# A minibinder for an archaeal methyltransferase

The starting design is a 65-residue minibinder that pairs one strand with a strand of its target and lays a helix across the neighbouring surface. The target is an N5-glutamine S-adenosyl-L-methionine-dependent methyltransferase from Nitrososphaeria.

Target sequence: MYKPAEDTFLMEDVVKNYRGNFALEIGIGSGYLTRRLCSNFAFVIGTDLNFDSIVYAKNNTLLTNSNKFLICTDLGSALNFKFDLIISNPPYLPADTGWGFEDNTVHGGKEGVELTFRIIYSARSLLHDDGKILLLRSSLSNIKKMDSFIDKFFLKKKILVRKNLFFEILEVVEIAGIKNMSSDKYEV

Starting design: MKEIIVQQDDVEMLKKLKKRVKEFLKDSPESKVVLDESEKFLKIKTPDENADSALRVILMTDASQ

Modelled complex:
């Protein structure tokens, strides 16, 4: 289970400027950002692989949100539903592996980048044509490889905020403009 | 077998979802759909070949809100 930290608050600062009908958070952790989305979007879905995260998010709220569904499932299923906004902080998605995180998530190994790539790839089928992805990333991951993968499938990438921490730089990246002709399988 | 667990604060929405998912899975004898009203979870176990479609049924119900 992931506790809100500087990365969560950095994403919140960005998210509060977005509004719409349908929002998705992939990897809800504590549910902090999922609840924030409920204020600005008519309908919110939060997914996590870890059931404990869903339980934590359910039990750690003073407010009932009927516009929010939390789903314990693996992202990658085909959906007949399109979102205006998708947000994710991928380094924390595999919490059911006992990610008892002491904040030393492994540097830019395949696992950290692989989940990010799956999210970017899957968002192509989940996003409205005018929809956007907000992705939190760290300089400890392979930013260059990530940028190349984004460019393969999307026309636009914009770094909205950057924050210097002791051993890393955190960024919130806005991704948009789905390319209609790419069908290549990705490799990590 | 895949497990999909849906949390919703409004139990009446979960009851509606349960009915829709059970109808979708009626021809799948190994599937289980269980509603926990007190903890506000709908739990779905279904063969792997049904999992994507079951999730789609869940999300379509959400969109009708």
């Amino acid at each position: 289970m992931y506790k809100p930290a500087e990365d969560t608050f950095l994403m919140e600062d960005v998210v509060k400027n977005y509004r719409g009908n349908f929002a998705l958070e992939i990897g809800i952790g504590s549910g902090y950002l999922t609840r924030r989305l409920c204020s600005n979007f008519a309908f919110v879905i939060g997914t996590d692989l870890n059931f404990d995260s869903i339980v934590y998010a359910k039990n750690n709220t003073l407010l009932t949100n009927s516009n929010k569904f939390l789903i314990c499932t693996d992202l990658g299923s085909a959906l007949n539903f399109k979102f205006d906004l998708i947000i994710s902080n991928p380094p924390y998605l595999p919490a059911d592996t006992g990610w008892g995180f002491e904040d030393n998530t492994v540097h830019g190994g395949k696992e950290g980048v692989e989940l990010t790539f799956r999210i970017i790839y899957s968002a192509r089928s989940l996003l409205h044509d005018d929809g956007k992805i907000l992705l939190l990333r760290s300089s400890l991951s392979n930013i260059k490889k990530m940028d190349s993968f984004i460019d393969k499938f999307f026309l636009k990438k914009k770094i909205l905020v950057r924050k210097n921490l002791f051993f890393e730089i955190l960024e919130v990246v806005e991704i948009a403009g789905i390319k209609n002709m790419s069908s290549d399988k990705y490799e990590v | 077998m895949k497990e999909i667990i849906v949390q919703q604060d409004d139990v009446e929405m979960l009851k509606k979802l349960k009915k829709r998912v059970k109808e979708f899975l009626k021809d799948s004898p190994e599937s289980k759909v269980v509603l926990d009203e007190s903890e506000k979870f709908l739990k779905i176990k279904t063969p792997d070949e049904n999992a994507d479609s079951a999730l789609r049924v869940i999300l379509m119900t959400d969109a009708s809100q």

Target residues are always labelled as such, and all others belong to the binder. In strand 1, Ile5 and Gln7 form backbone hydrogen bonds with target Cys72 and Leu70. Phe41, in strand 3, rests against a target helix, where Glu39 forms a salt bridge with target Lys58. Helix 2 sets Leu55 and Leu59 on a nonpolar surface formed by target Ile45, Ile71 and Leu79.

All structures here are computer models, and the effects on binding are predicted from them rather than measured. Each round is compared with the parent sequence, the best design up to that point.

## The target's Asn80 loop and Phe69 patch

Round 1. What happens on changing Arg56 to Glu in helix 2?

Result: The variant is predicted to bind far more tightly and becomes the parent sequence. Arginine only leans on target Asn80. Glutamate keeps that contact, hydrogen bonds to the same residue's backbone and also reaches target Leu79. This loop may suit a hydrogen bond acceptor better than a long, positive side chain.

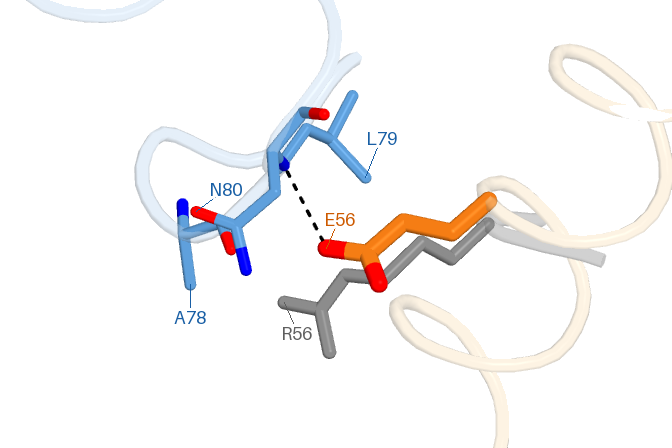
Arg56 to Glu, with the old side chain in gray, the new one in orange and target Ala78, Leu79 and Asn80 in blue. In every panel, a dashed line is a polar contact in that particular model; a bond that most other predictions lack is treated as absent in the text.

Round 2. How does Gln8 to Tyr, in strand 1, fare?

Result: It ranks far lower and is dropped. Glutamine hydrogen bonds to the backbone of target Ser66 and Lys68 and lies against target Phe69, whereas tyrosine finds no lasting contact. Neighbouring Asp9 gains a salt bridge with target Lys68 but lets go of target Thr64 and Asn65. The bulky ring probably cannot fit where the slender amide bonds.

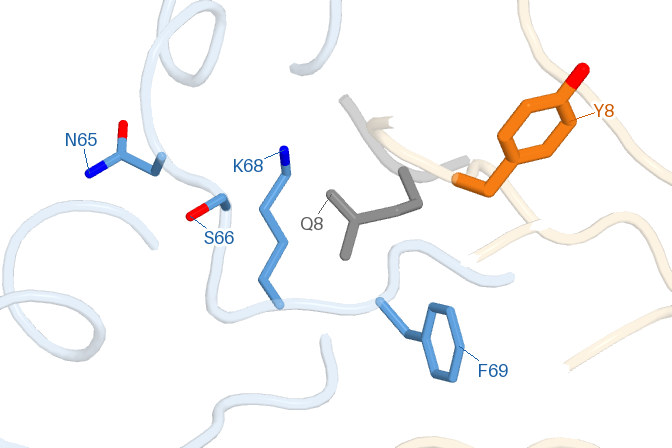
Gln8 to Tyr, beside target Asn65, Ser66, Lys68 and Phe69.

Round 3. What is the effect of Asp62 to Leu, late in helix 2?

Result: Predicted binding is tighter, and Leu62 joins the parent sequence. Both side chains touch target Phe69, but a hydrocarbon is probably a better neighbour for that ring than a carboxylate, which is costly to remove from water. The gain comes even though Gln8 and Asp9 lose some contact with the target loop.

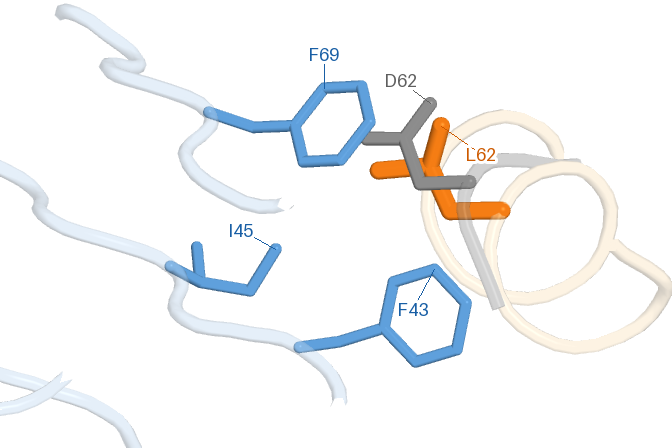
Asp62 to Leu, with target Phe43, Ile45 and Phe69.

## From the binder's strands to the face of helix 2

Round 4. What follows from combining Glu3 to Lys in strand 1, Phe41 to Lys in strand 3 and Gln65 to Ile at the C-terminus?

Result: The combination ranks far lower, so none of it is kept. Lys41 still meets target Phe51 but lacks phenylalanine's contact with target Lys58, perhaps because like charges repel. Ile65 only grazes target Phe43, on which glutamine rests, and position 3 stays marginal. Gln7 also loses its packing against target Ile54 and Leu70. No single edit can be assigned the blame.

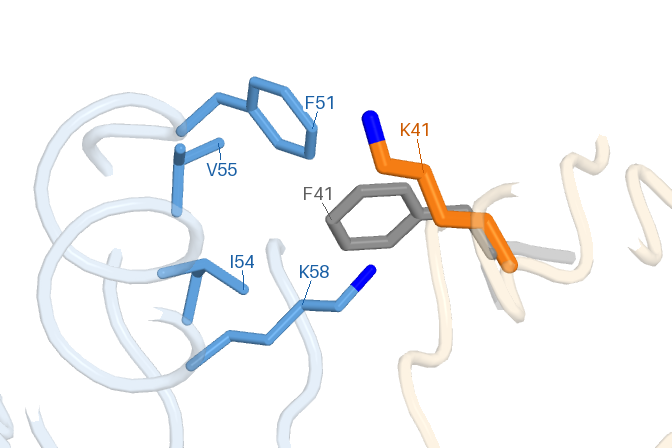
Phe41 to Lys, facing target Phe51, Ile54, Val55 and Lys58.

Round 5. Where does Asp52 to Ile, early in helix 2, place the design?

Result: It ranks lower, and Asp52 stays. Aspartate skims the target loop from Gly76 to Leu79, while isoleucine settles against target Leu79. That added nonpolar contact looks helpful, so the contacts do not explain the decline.

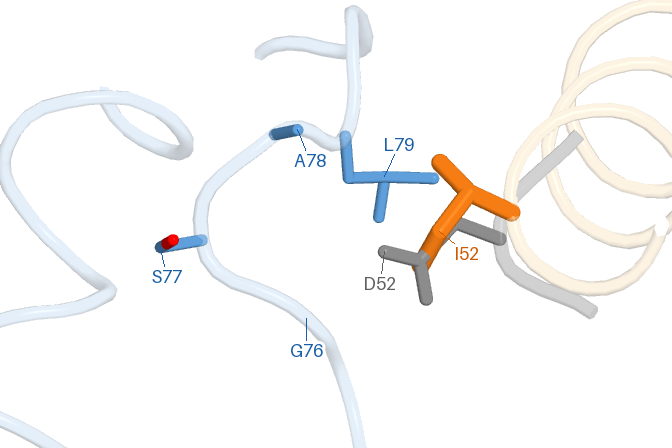
Asp52 to Ile, along target Gly76, Ser77, Ala78 and Leu79.

Round 6. What does Glu56 to Gln do in helix 2?

Result: The ranking is about the same, and the parent sequence keeps Glu56. Glutamine preserves both the packing against target Asn80 and the hydrogen bond to its backbone, while Asp9 regains its bond to target Asn65. A negative charge at position 56 therefore seems unnecessary.

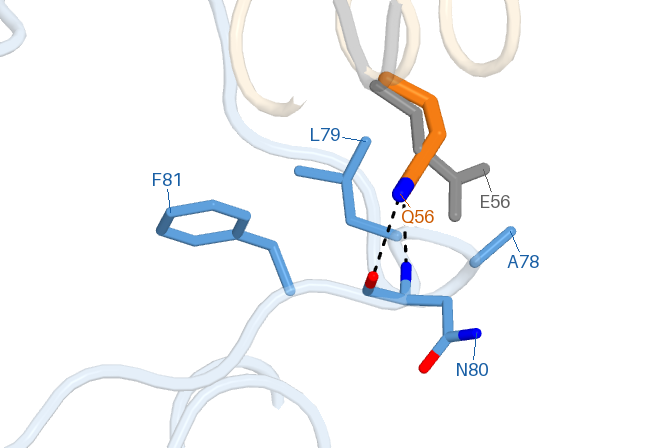
Glu56 to Gln, near target Ala78, Leu79, Asn80 and Phe81.

Round 7. How does Leu59 to Ile, in the middle of helix 2, compare?

Result: Predicted binding is essentially unchanged, so Leu59 remains. Either isomer sits against target Ile45 and Phe81, and the variant adds a contact between Leu55 and target Thr73. This nonpolar spot appears to tolerate different branching at the same size.

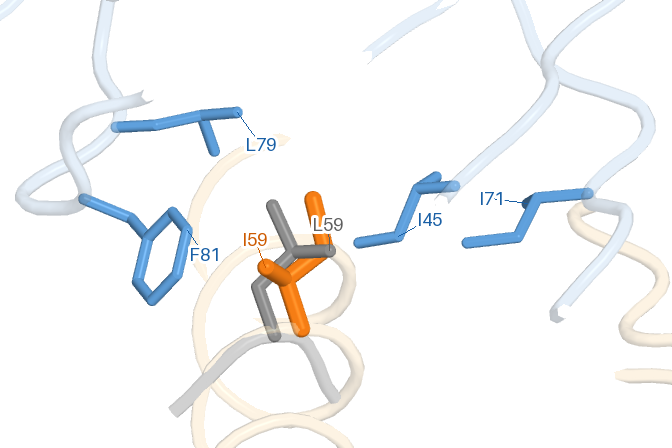
Leu59 to Ile, among target Ile45, Ile71, Leu79 and Phe81.

Round 8. What comes of Glu56 to Lys in the same helix?

Result: The variant is predicted to bind more weakly and is set aside. Lysine loses both the packing and the hydrogen bond at target Asn80 and merely brushes target Leu79. Arginine and lysine both trail glutamate while glutamine matches it, which suggests that this loop prefers an acceptor to a positive group.

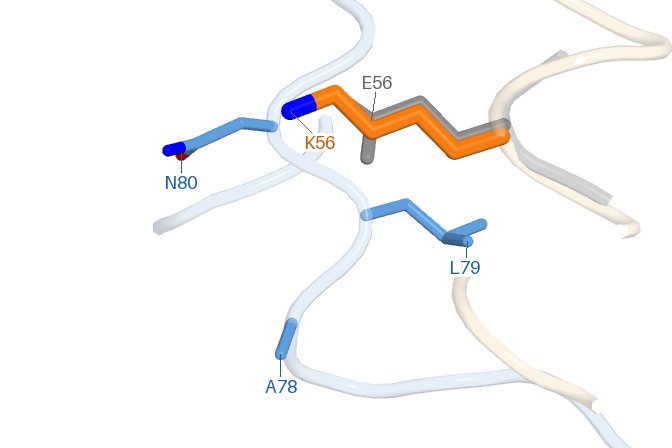
Glu56 to Lys, beside target Ala78, Leu79 and Asn80.

## The binder's sheet and the target helix

Round 9. What is the outcome of Lys43 to Arg in strand 3?

Result: The two designs rank about level, and Lys43 is retained. Lysine has no persistent target partner, and arginine only just reaches target Phe51. Although Ile5 picks up packing against target Cys72, position 43 seems too peripheral for this conservative edit to matter.

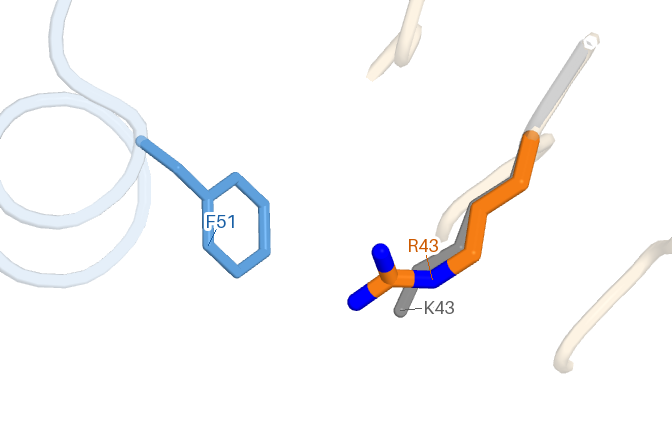
Lys43 to Arg, with target Phe51.

Round 10. How do Gln7 to Glu in strand 1, Phe41 to Val in strand 3 and Glu56 to Ser in helix 2 perform together?

Result: They rank lower and are not carried forward. Glu7 keeps the strand pairing but no longer packs against target Ile54 or Leu70. The smaller Val41 holds target Phe51 without reaching target Lys58, and the Glu39 salt bridge disappears. Ser56 preserves the interactions with target Asn80, and Asp52 gains hydrogen bonds to the target backbone. Thinner contact with the target helix is a plausible cause, though the edits are not separated.

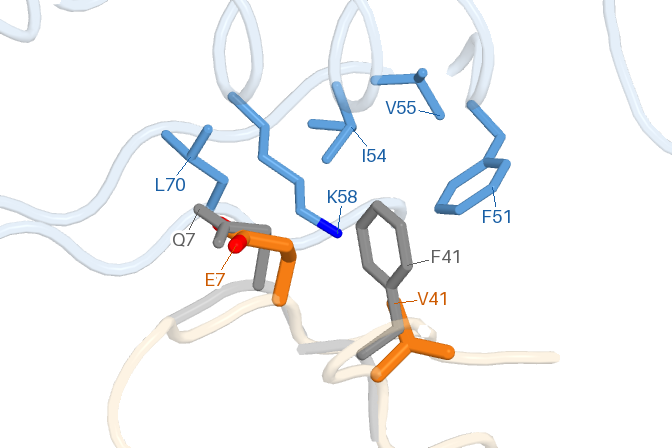
Gln7 to Glu and Phe41 to Val, with target Phe51, Ile54, Lys58 and Leu70.

Round 11. What about Gln7 to Ile on its own?

Result: Binding is predicted to be far weaker, and Gln7 stays. Isoleucine maintains the backbone pairing and the contacts with target Ile54 and Lys58, but trades packing against target Leu70 for target Phe51. Despite some gains elsewhere, Gln8 loses its bond to target Ser66, Asp9 its packing against target Thr64, and Met13 its contact with target Phe69. A side chain that branches close to the backbone may shift this end of the strand.

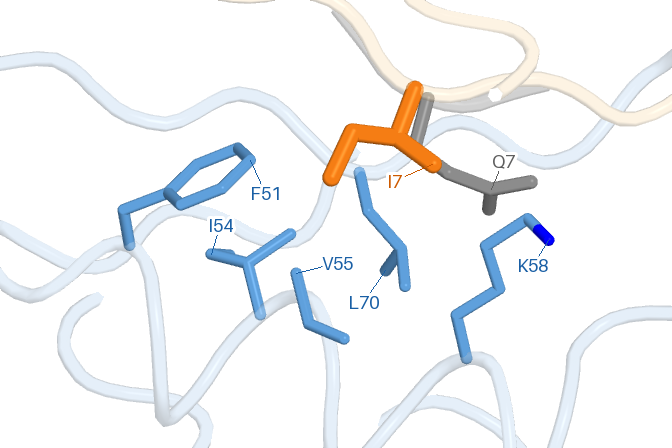
Gln7 to Ile, next to target Phe51, Ile54, Lys58 and Leu70.

Round 12. How does the design respond to Glu3 to Val, early in strand 1?

Result: It ranks much as before, leaving the parent sequence unchanged. Both side chains make only glancing contact with target Cys72. Valine generally suits strands, but here it apparently has little to engage.

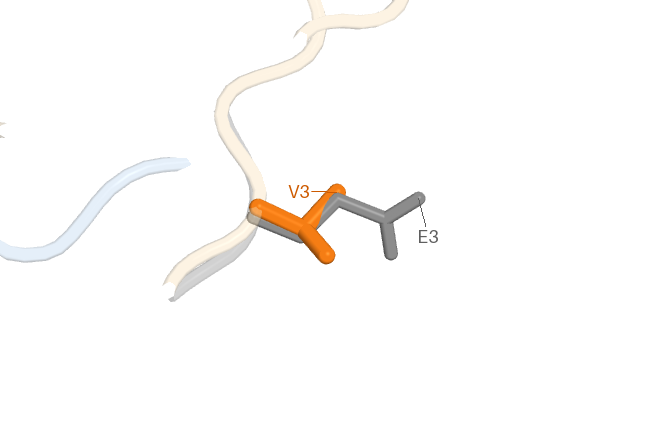
Glu3 to Val, with no target residue close enough to be drawn.

## The target's aromatic patch and flanking loops

Round 13. What happens with Lys2 to Leu in strand 1, Phe41 to Met in strand 3 and Leu62 to Ile in helix 2?

Result: This variant ranks higher, and all three edits enter the parent sequence. Where Leu62 meets only target Phe69, Ile62 also reaches target Phe22 and Phe43. Met41 keeps target Phe51 but gives up target Lys58, and Leu2 loses a faint contact with target Asp74. Gln8 and Asp9 recover their loop contacts. Fuller packing among the aromatic rings could explain the gain, but no variant isolates Ile62.

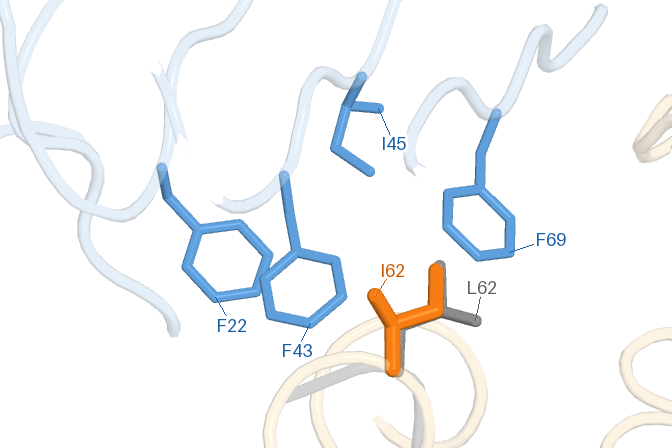
Leu62 to Ile, among target Phe22, Phe43, Ile45 and Phe69.

Round 14. What is the joint effect of Gln8 to Ser in strand 1 with Glu56 to Asp and Ala63 to Ile in helix 2?

Result: The design is predicted to bind more weakly, and the edits are dropped. The shorter Ser8 still bonds to the backbone of target Lys68 but loses target Ser66. Asp56 remains hydrogen bonded to target Asn80. Ile63 touches target Phe22 and Phe81 as alanine does, yet Ile62 loses the former and Met60 the latter. Reduced reach at position 8, crowding at 63, or both may be responsible.

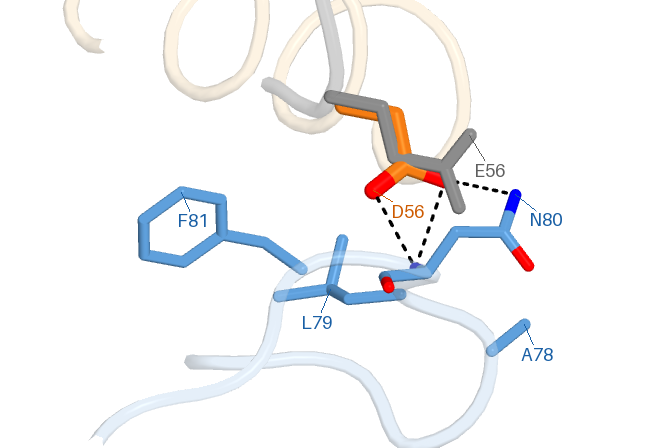
Glu56 to Asp, near target Ala78, Leu79, Asn80 and Phe81.

Round 15. How does Asp9 to Thr, in the loop after strand 1, turn out?

Result: It ranks lower, so Asp9 is kept. Threonine still lies against target Thr64 but misses the hydrogen bond to the backbone of target Asn65, which aspartate's carboxylate is probably better placed to make. A new bond from the Glu39 backbone to target Lys58 does not appear to compensate.

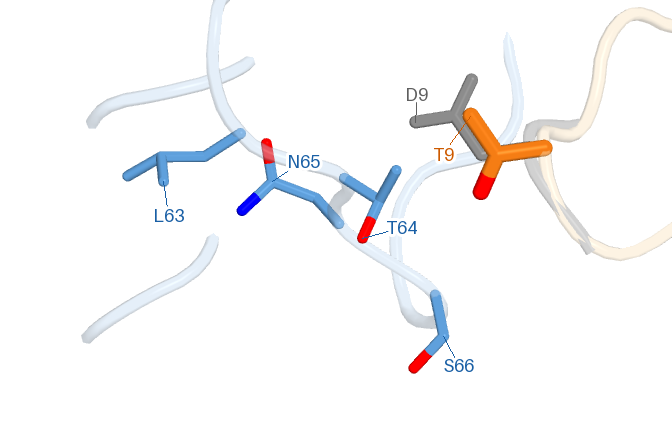
Asp9 to Thr, along target Leu63, Thr64, Asn65 and Ser66.

Round 16. What do Asp52 to Glu, Leu59 to Phe and Ala63 to Glu, all in helix 2, do together?

Result: The variant ranks far lower and is discarded. In the parent sequence, Asp52 meets target Leu79, Leu59 meets target Ile45 and Phe81, and Ala63 meets target Phe22 and Phe81. The variant cannot be placed reliably on the target, so its contacts are unknown. A large ring at 59 or a charge at 63 might keep the helix from seating.

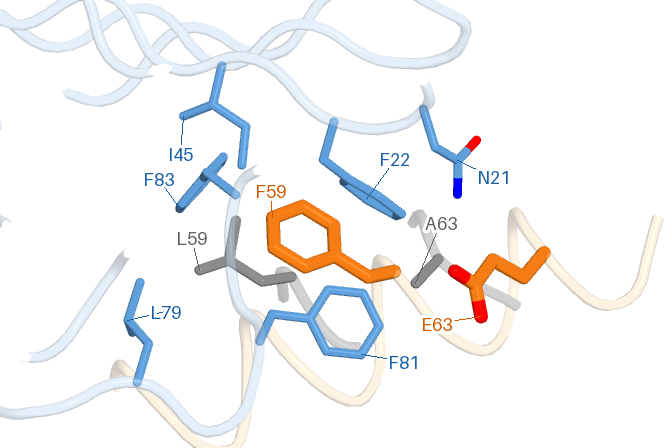
Leu59 to Phe and Ala63 to Glu, with target Phe22, Ile45, Leu79, Phe81 and Phe83.

## The whole interface

The best design overall comes from round 13. It carries Lys2 to Leu, Phe41 to Met, Arg56 to Glu and Asp62 to Ile, has a confidently modelled interface, and is predicted to bind far more tightly than the start.

Final design: MLEIIVQQDDVEMLKKLKKRVKEFLKDSPESKVVLDESEKMLKIKTPDENADSALEVILMTIASQ

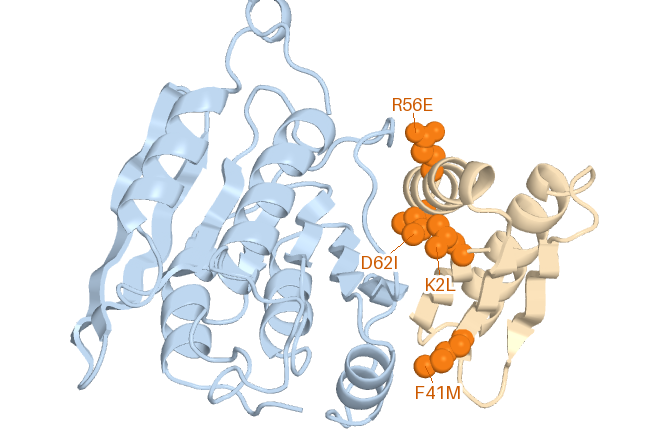
The final complex, with the target in pale blue, the binder in pale orange and side chains that differ from the start as orange spheres.

The predictions favor a strand paired with target Leu70 and Cys72, with the polar run of Gln7, Gln8 and Asp9 intact so that the last two can bond to the target backbone. Against target Phe51, the leading designs carry a sizeable nonpolar residue at position 41, either Phe or Met.

On helix 2, they favor an acceptor such as Glu or Gln at 56, Leu or Ile at 59, and an aliphatic side chain at 62, alongside Leu55 and a small Ala63. They argue against a positive charge at 56, Ile at 7 or 52, Tyr at 8 and Thr at 9. Lys or Val at 41, Phe at 59 and larger residues at 63 also look risky, though that evidence comes only from combined edits.